The target is a DUF222 domain-containing protein from Glycomyces.

Target sequence: MVKDPLIRDLVAILLPLPGKLLPEADLEYFEECERTLEATYNAREELAEQMAETAETADTDPLLTAITEASRIIDAQEEQRRLLFAYAREHVRGRPYSFDALGRAAGKPASTVRSSIKQADIDAVAELLGRAARENATVSAEEAAFQNMRGLLDRLEHTGRKELLADGGAQLRPLLAGLHEEAVERVIARLRGDYAEVRPRPGSKLARILEDKVQE

Starting minibinder: MSEDDEIEELRFALAFLEKIFVDYILAVGSGDPEAAEGLAYYMRKFGFPVDIDDPEERDRVRFRFGEKIIHEMLEARFRLDELERRRRR

A model of the two together, with the target as the first chain:
């Protein structure tokens, strides 16, 4: 039993008991609620012991310590959300998300989202994504292919298929460089209309997917 | 399944994914109407939504499908190369 009334009140605030039981609940529901309730009481006792030990050892006020920790968590989560905003505006590979969409997701006005994003957030996301690519060669290969796909889509829109396929597809090869060399040549051949029909191997996973198409 | 059977299945999968990728490029990059119909069909088969009213959301979902296809192509190629290397050893 917790003997410090302050700490008792703090754990009640930080680890509230589960809500009311449903009146029509069956036995399985009641037993799960009982397990949850017992776990909450055990967590409260553990937290109370931890708070009491910390306050005594560090000679600190447990309420002020709890407020400090809550504030640290909030600041960390707000920073994480700013990084997600920066990603959505400056680093997402497709169309950037509008400030209105981000505002709706965060429960904030679009103007608040716009003003919260700093260059440091944009740079931090770039560093984190660059670190991930350096840690995994597959991620690095995918990023190159994704960038080349974006360039290919832009060139097809502005230049047109016929001009890009001139000279055996010489202009296309750099835009496909993220793919394996064999795949690049097959993609170029298919874009030129020089295409062999592909049939699924009987019994394969892809054959079953295509059978659903025929039956529809 | 034997490794020779897996090699053959991966070769087919790569060829089929490359076909889907070309349909994607033609539909999204050049607006080819036949490719757009094919793209919608394949997107549905891969569990991607296709009936999206908002043009910006539709473009995002289509781009994510392109990323998915590239991912599948690279993953299949890496696996195929591994199996072919082991068979030669």
């Amino acid at each position: 039993m917790v003997k410090d009334p302050l700490i008792r009140d703090l754990v009640a605030i930080l680890l509230p008991l589960p809500g009311k039981l449903l009146p029509e609940a069956d036995l399985e529901y009641f037993e799960e609620c009982e397990r949850t309730l017992e776990a909450t009481y055990n967590a409260r006792e553990e937290l109370a012991e931890q708070m009491a030990e910390t306050a005594e050892t560090a000679d600190t006020d447990p309420l002020l310590t709890a407020i400090t920790e809550a504030s640290r968590i909030i600041d960390a989560q707000e920073e994480q959300r700013r990084l997600l905003f920066a990603y959505a505006r400056e680093h997402v590979r497709g169309r950037p998300y509008s400030f209105d969409a981000l505002g709706r997701a965060a429960g904030k006005p679009a103007s608040t989202v716009r003003s919260s994003i700093k260059q440091a957030d944009i740079d931090a996301v770039a560093e984190l994504l660059g670190r991930a690519a350096r840690e995994n060669a597959t991620v690095s290969a995918e990023e190159a292919a994704f960038q080349n796909m974006r360039g290919l889509l832009d060139r097809l829109e502005h230049t047109g298929r016929k001009e890009l396929l001139a000279d055996g597809g010489a202009q296309l090869r750099p835009l496909l460089a993220g793919l394996h060399e064999e795949a690049v040549e097959r993609v170029i051949a298919r874009l030129r209309g020089d295409y062999a029909e592909v049939r699924p191997r009987p019994g394969s996973k892809l054959a079953r997917i295509l059978e659903d198409k025929v039956q529809e | 399944m034997s490794e020779d059977d897996e090699i053959e299945e991966l070769r087919f999968a790569l060829a089929f994914l490359e076909k889907i990728f070309v349909d994607y490029i033609l539909a999204v990059g050049s607006g080819d109407p036949e490719a757009a119909e094919g793209l919608a069909y394949y997107m549905r088969k891969f569990g991607f939504p296709v009936d999206i009213d908002d043009p910006e959301e539709r473009d995002r979902v289509r781009f994510r499908f392109g990323e998915k296809i590239i991912h599948e192509m690279l993953e299949a190629r890496f696996r195929l190369d591994e199996l072919e290397r082991r068979r030669r050893r």

All structures and binding outcomes here are a model's predictions, not measurements.

## Step 1

Problem: What does I25A+G29Y+E56D do to the starting binder?

Solution: It is predicted to diminish binding sharply, with no reliable pose, so the start remains the running best. In helix 1, binder Ile25 touches target Leu152 and Leu153, while binder Gly29 hydrogen-bonds backbone to backbone with target Glu157. Shrinking one and enlarging the other may spoil this fit.

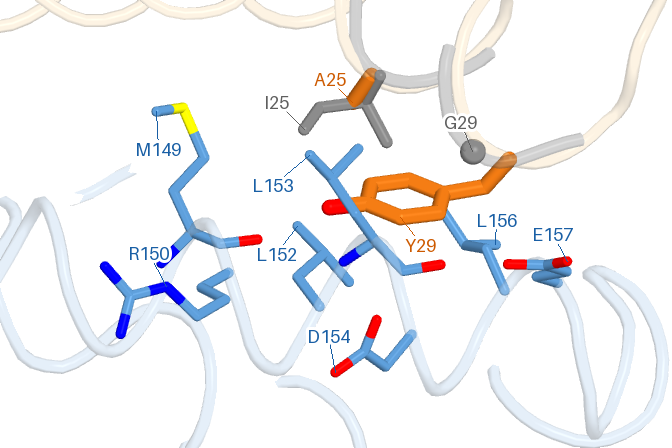
G29Y and I25A overlaid on the earlier pose, with old side chains gray, new ones orange and target residues, including Leu153 and Glu157, blue. Only one of the repeated predictions is pictured each time, with dashes for its possible hydrogen bonds; only those that persist from model to model count as bonds in the text.

## Step 2

Problem: How does F12W+F21M+E67D+I70M fare?

Solution: Predicted binding diminishes greatly, and the set is dropped. Binder Phe21 and Ile70 normally share target Met149, and binder Glu67 pairs with target Arg93. Aspartate may be too short, though no dependable pose confirms this.

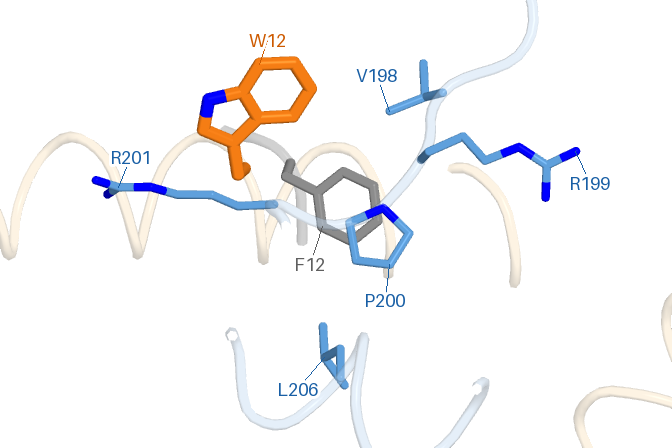
F12W beside target Val198, Arg199 and Pro200.

## Step 3

Problem: What about K45H+R60M+F63W, across helices 2 and 3?

Solution: The trio is predicted to diminish binding steeply and is discarded, its placement uncertain. Methionine cannot reproduce binder Arg60's hydrogen bond to the target Pro96 backbone, and tryptophan may crowd target Met149 and Leu153.

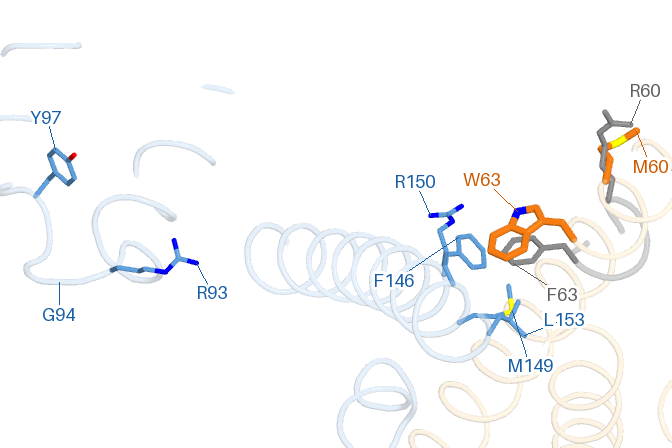
F63W and R60M near target Tyr97, Met149 and Leu153.

## Step 4

Problem: Where does E8W+K45H+E67D lead?

Solution: Expected binding diminishes sharply, so nothing is kept. Binder Lys45 lies against target Ile209, Asp212 and Lys213, which histidine may struggle to reach. Without a settled pose, the cause stays open.

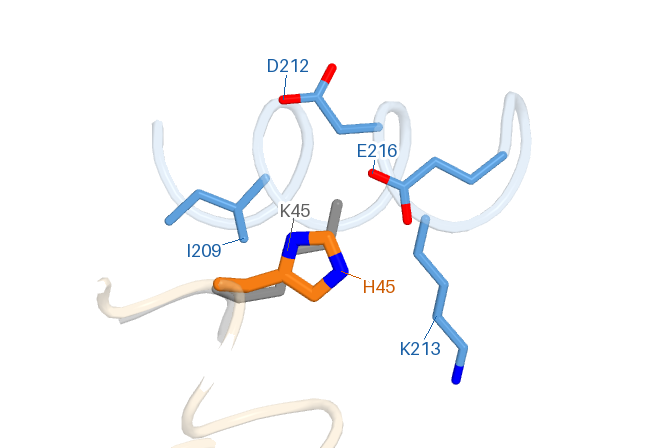
K45H overlaid on the earlier pose, near target Ile209 and Asp212.

## Step 5

Problem: How does helix 1 take F12R+A13G+L26R?

Solution: This set is predicted to diminish binding greatly and is dropped without a clear pose. Binder Phe12 and Leu26 touch target Arg199 and Arg161 respectively, so new arginines may be repelled.

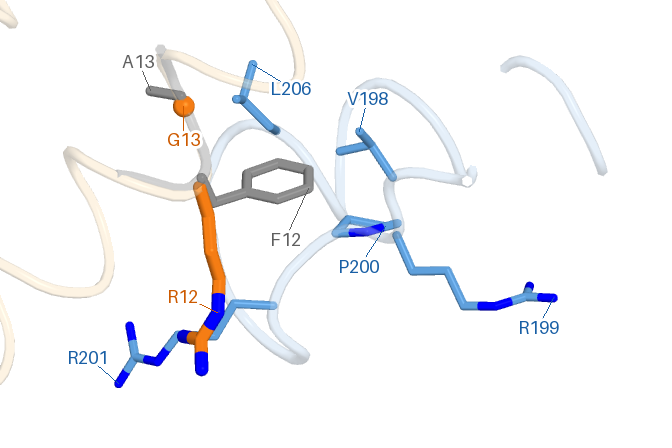
F12R and A13G overlaid on the earlier pose, near target Arg199 and Leu206.

## Step 6

Problem: What follows from F21E+V22L+F63L+R77E?

Solution: Modelled binding diminishes steeply, and the running best stands. Binder Phe21 rests on target Met149 and Val187, a greasy site probably unsuited to glutamate, though the new contacts are unresolved.

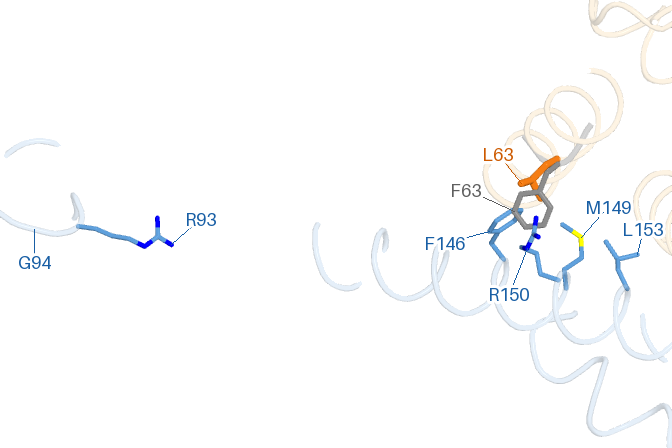
F63L near target Met149 and Leu153.

## Step 7

Problem: What does E8D+Y41F+L74Y, one replacement per helix, bring?

Solution: It is predicted to diminish binding sharply and is set aside. The original side chains touch target Arg201, Lys213 and Glu142 respectively. With no trustworthy new pose, those contacts do not explain the loss.

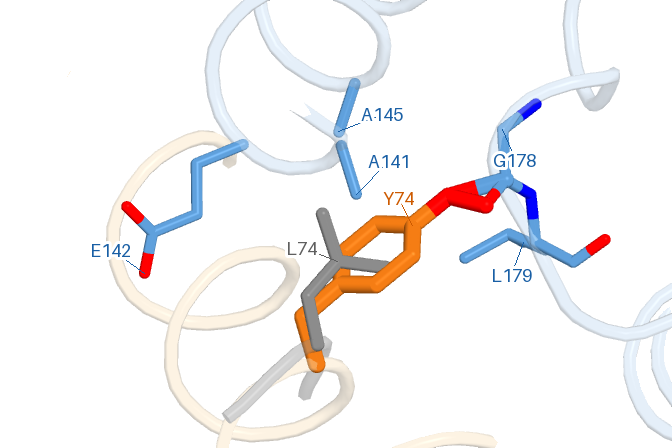
L74Y near target Glu142 and Leu179.

## Step 8

Problem: How does M1Y+E18W+L26Y compare?

Solution: Computed binding diminishes greatly, docking becomes uncertain, and the start stays. Binder Met1 has no lasting target contact, so likelier causes are losing binder Glu18's salt bridge to target Arg186 or crowding target Leu191 with tyrosine.

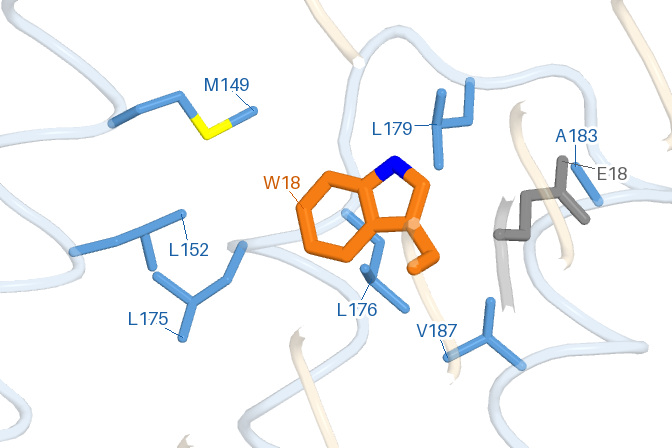
E18W near target Ala183 and Val187.

## Step 9

Problem: What happens with F16V+I25T+I70F+R77H?

Solution: These replacements are predicted to diminish binding sharply and are dropped, with no credible pose. Binder Phe16 covers target Val198, Leu206 and Leu210, which valine may leave exposed. Binder Arg77's salt bridge to target Glu182 probably goes too.

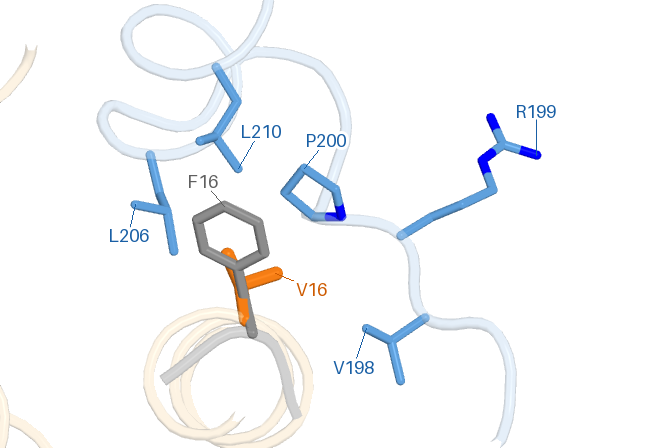
F16V near target Val198, Leu206 and Leu210.

## Step 10

Problem: What comes of V22S+K45R+I70L+L74F?

Solution: The set is predicted to boost binding greatly and becomes the running best. In helix 3, binder Phe74 keeps leucine's contact with target Glu142 and adds target Ala141, Ala145, Gly178 and Leu179, suggesting that the ring fills a shallow hollow. Binder Arg45 gains hydrogen bonds to the backbone of target Ile209 and Glu211.

Binder Ser22 trades target Leu191 for Arg186, while binder Leu70 lets go of target Met149. Nearby in helix 1, binder Asp23 gains a salt bridge to target Arg190. No single replacement can claim the credit.

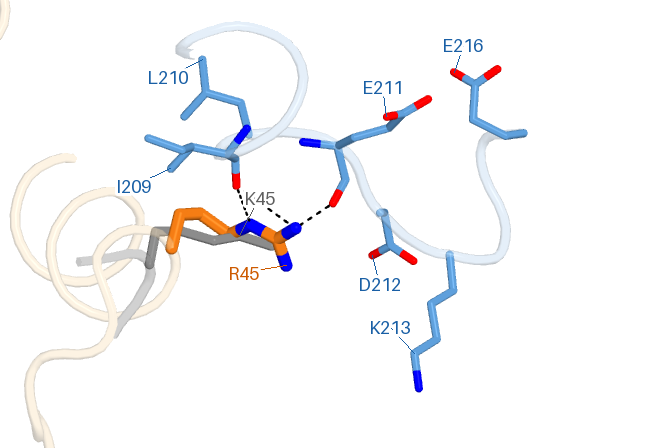
K45R near target Ile209, Leu210 and Glu211.

## Step 11

Problem: What does A15W+S30Y+D59W+E67W do to this design?

Solution: Predicted binding diminishes steeply, the pose is indeterminate, and all four are dropped. Tryptophans cannot maintain the salt bridges from binder Asp59 and Glu67 to target Arg95 and Arg93, and the other rings may lack room.

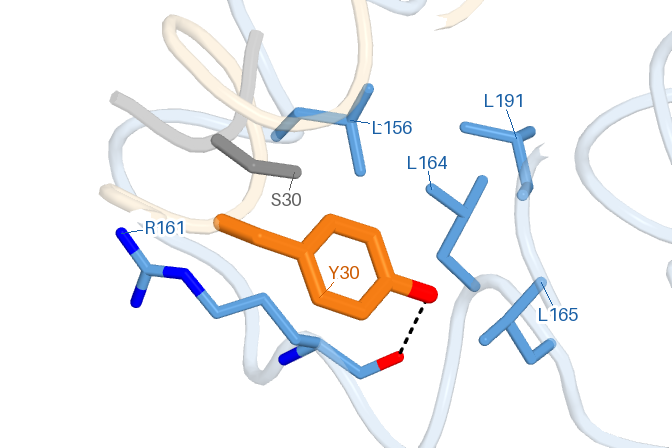
S30Y near target Leu156, Arg161 and Leu191.

## Step 12

Problem: And A15P+R62H+F63K?

Solution: It is predicted to diminish binding greatly and is discarded, with no firm placement. Proline may strain helix 1, while lysine puts positive charge where binder Phe63 meets target Met149, Arg150 and Leu153.

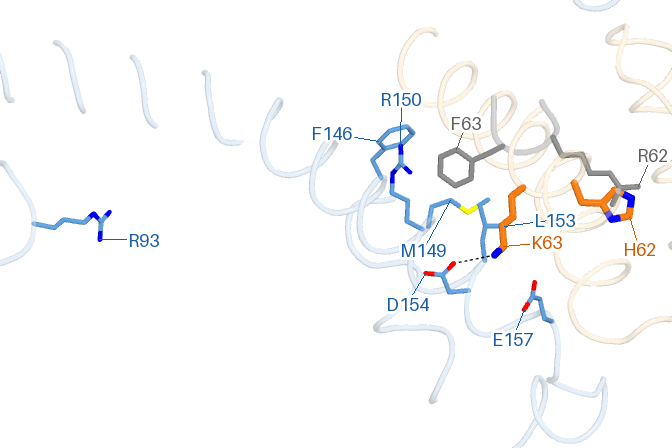
F63K and R62H near target Met149, Arg150 and Leu153.

## Step 13

Problem: How does D5K+K19Y+R45H+F74H turn out?

Solution: Expected binding diminishes sharply, leaving the running best unchanged. The new geometry is unclear, but histidines may match neither binder Arg45's reach nor binder Phe74's nonpolar packing. Binder Lys5 may also repel target Arg201.

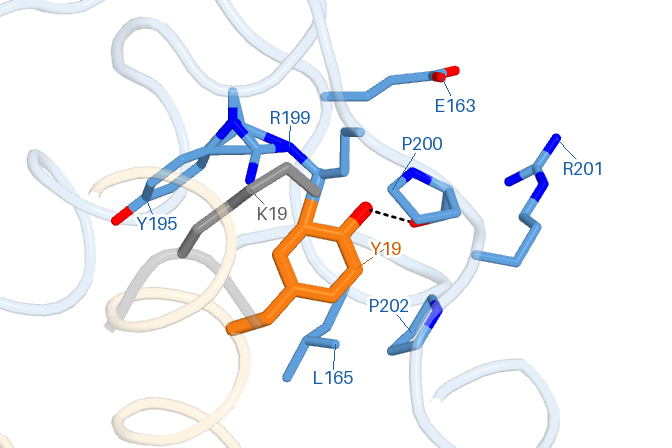
K19Y near target Tyr195 and Arg199.

## Step 14

Problem: How does helix 1 take F12M+A13N+F16H?

Solution: Together they are predicted to boost binding, and all three join the running best. Where alanine only grazes target Leu206, binder Asn13 rests against it and target Pro200, hydrogen-bonding to target Ser204 and the target Arg201 backbone.

Binder His16 retains phenylalanine's contacts, adding target Leu206 and a hydrogen bond to the target Val198 backbone. Binder Met12 still touches target Arg201, though binder Arg45 loses its bond to target Glu211. Polar side chains plausibly suit this target loop because its backbone offers hydrogen-bond partners, but their separate effects are unknown.

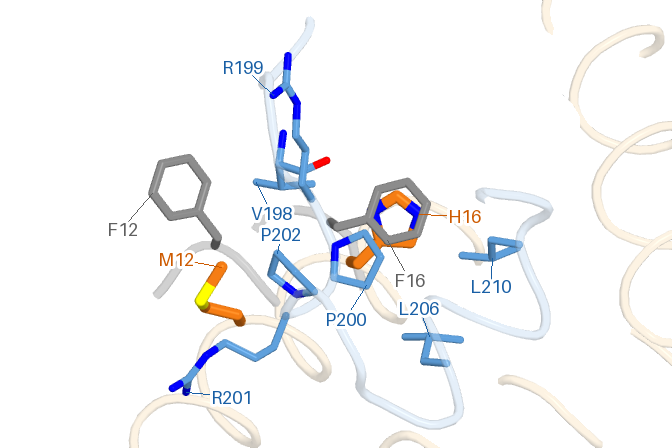
F16H and F12M near target Val198, Arg201 and Leu206.

## Step 15

Problem: What is the effect of A15P+S22A+F63K+F78R?

Solution: It is predicted to diminish binding and is not kept. Binder Lys63 loses phenylalanine's contact with target Met149 and sits near the like-charged target Arg150. Binder Arg78 abandons target Arg134, Glu135 and Thr138. Target Arg186 loses binder residue 22 but gains binder Pro15. The missing rings may outweigh that new packing.

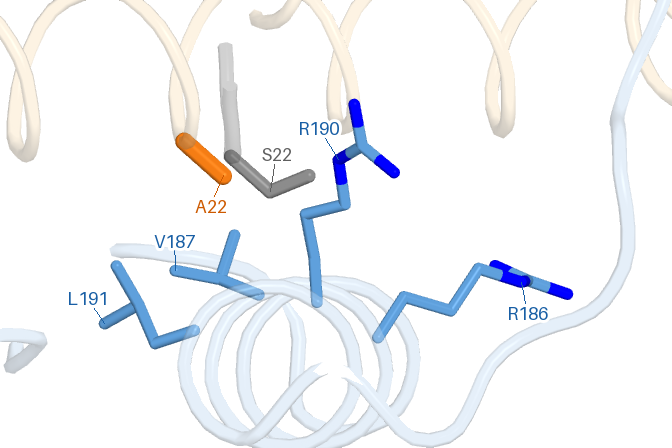
S22A near target Arg186, Val187 and Arg190.

## Step 16

Problem: Where does F46K+L70M+F78N leave the design?

Solution: Modelled binding diminishes greatly, so the running best holds. The pose shifts, and binder Met70 gains target Met149. However, binder Lys46 leaves target Leu206 and Ile209, and binder Asn78 also disengages, again suggesting that aromatic packing matters.

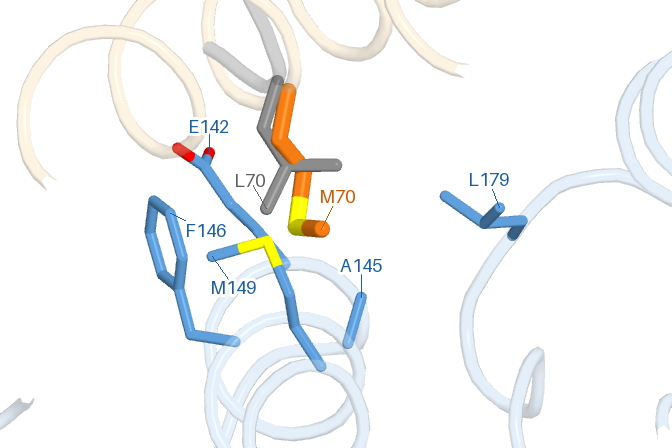
L70M near target Phe146 and Met149, with the old binder overlaid on the new pose.

## Step 17

Problem: What about M12W+S22D+F78Q+R85Y?

Solution: These are predicted to diminish binding steeply and are dropped. Losing binder Phe78 may again matter, as may a charge beside target Val187, but no convincing pose settles it.

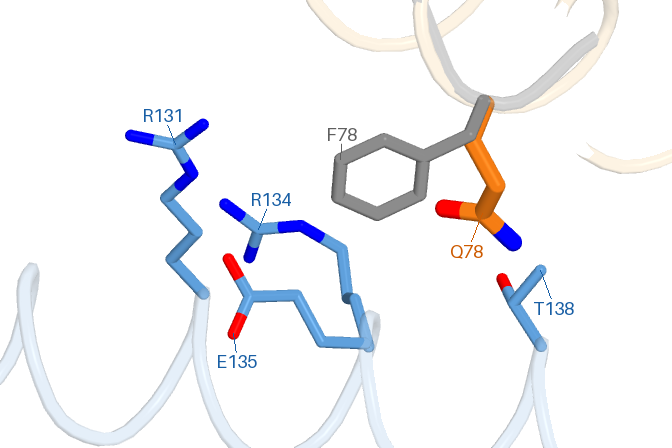
F78Q overlaid on the earlier pose, near target Arg134 and Thr138.

## Step 18

Problem: How does N13D+S22V+F74Q fare?

Solution: Computed binding diminishes sharply, and the set is rejected. Binder Gln74 merely brushes target Ala141, forfeiting the ring's broad contact. Binder Asp13 still bonds to target Ser204 but switches its backbone partner from target Arg201 to Leu206. Binder Val22 regains target Leu191, apparently too little compensation.

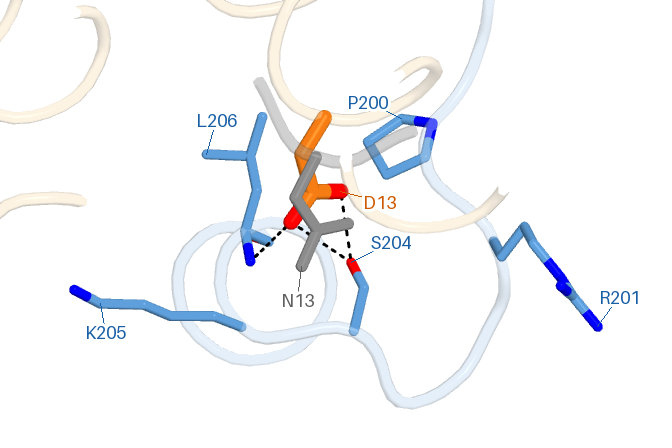
N13D near target Arg201, Ser204 and Leu206.

## What the target wants

The best design overall comes from step 14 and carries F12M+A13N+F16H+V22S+K45R+I70L+L74F, together predicted to boost binding greatly over the start.

Final binder: MSEDDEIEELRMNLAHLEKIFSDYILAVGSGDPEAAEGLAYYMRRFGFPVDIDDPEERDRVRFRFGEKILHEMFEARFRLDELERRRRR

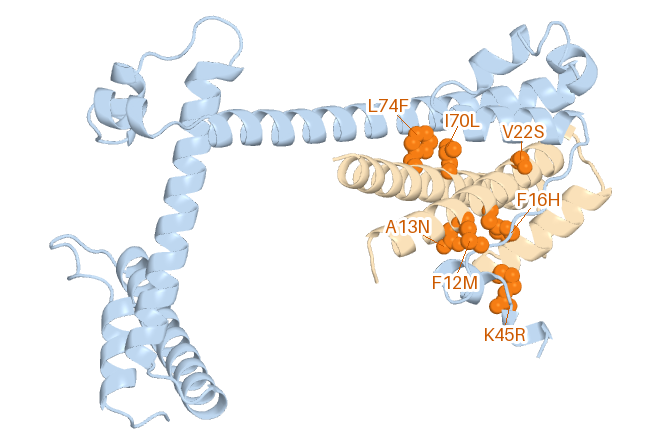
The final complex, target pale blue and binder pale orange, with side chains changed from the start as orange spheres.

The predictions favor phenylalanine at binder positions 21, 46, 63, 74 and 78, packing mostly against target helices. Along the target loop from Val198 to Ser204, they favor side chains that both pack and hydrogen-bond, as binder Asn13 and His16 do, while the long binder Arg45 reaches the target Ile209 backbone.

The favored design also places a small polar residue at binder position 22 and pairs binder Glu18, Asp23 and Arg77 with target Arg186, Arg190 and Glu182 respectively.

The predictions disfavor charged or polar replacements for those five phenylalanines, new positive charges beside target arginines, and proline within helix 1. Because every step combines replacements, each positional preference remains an inference.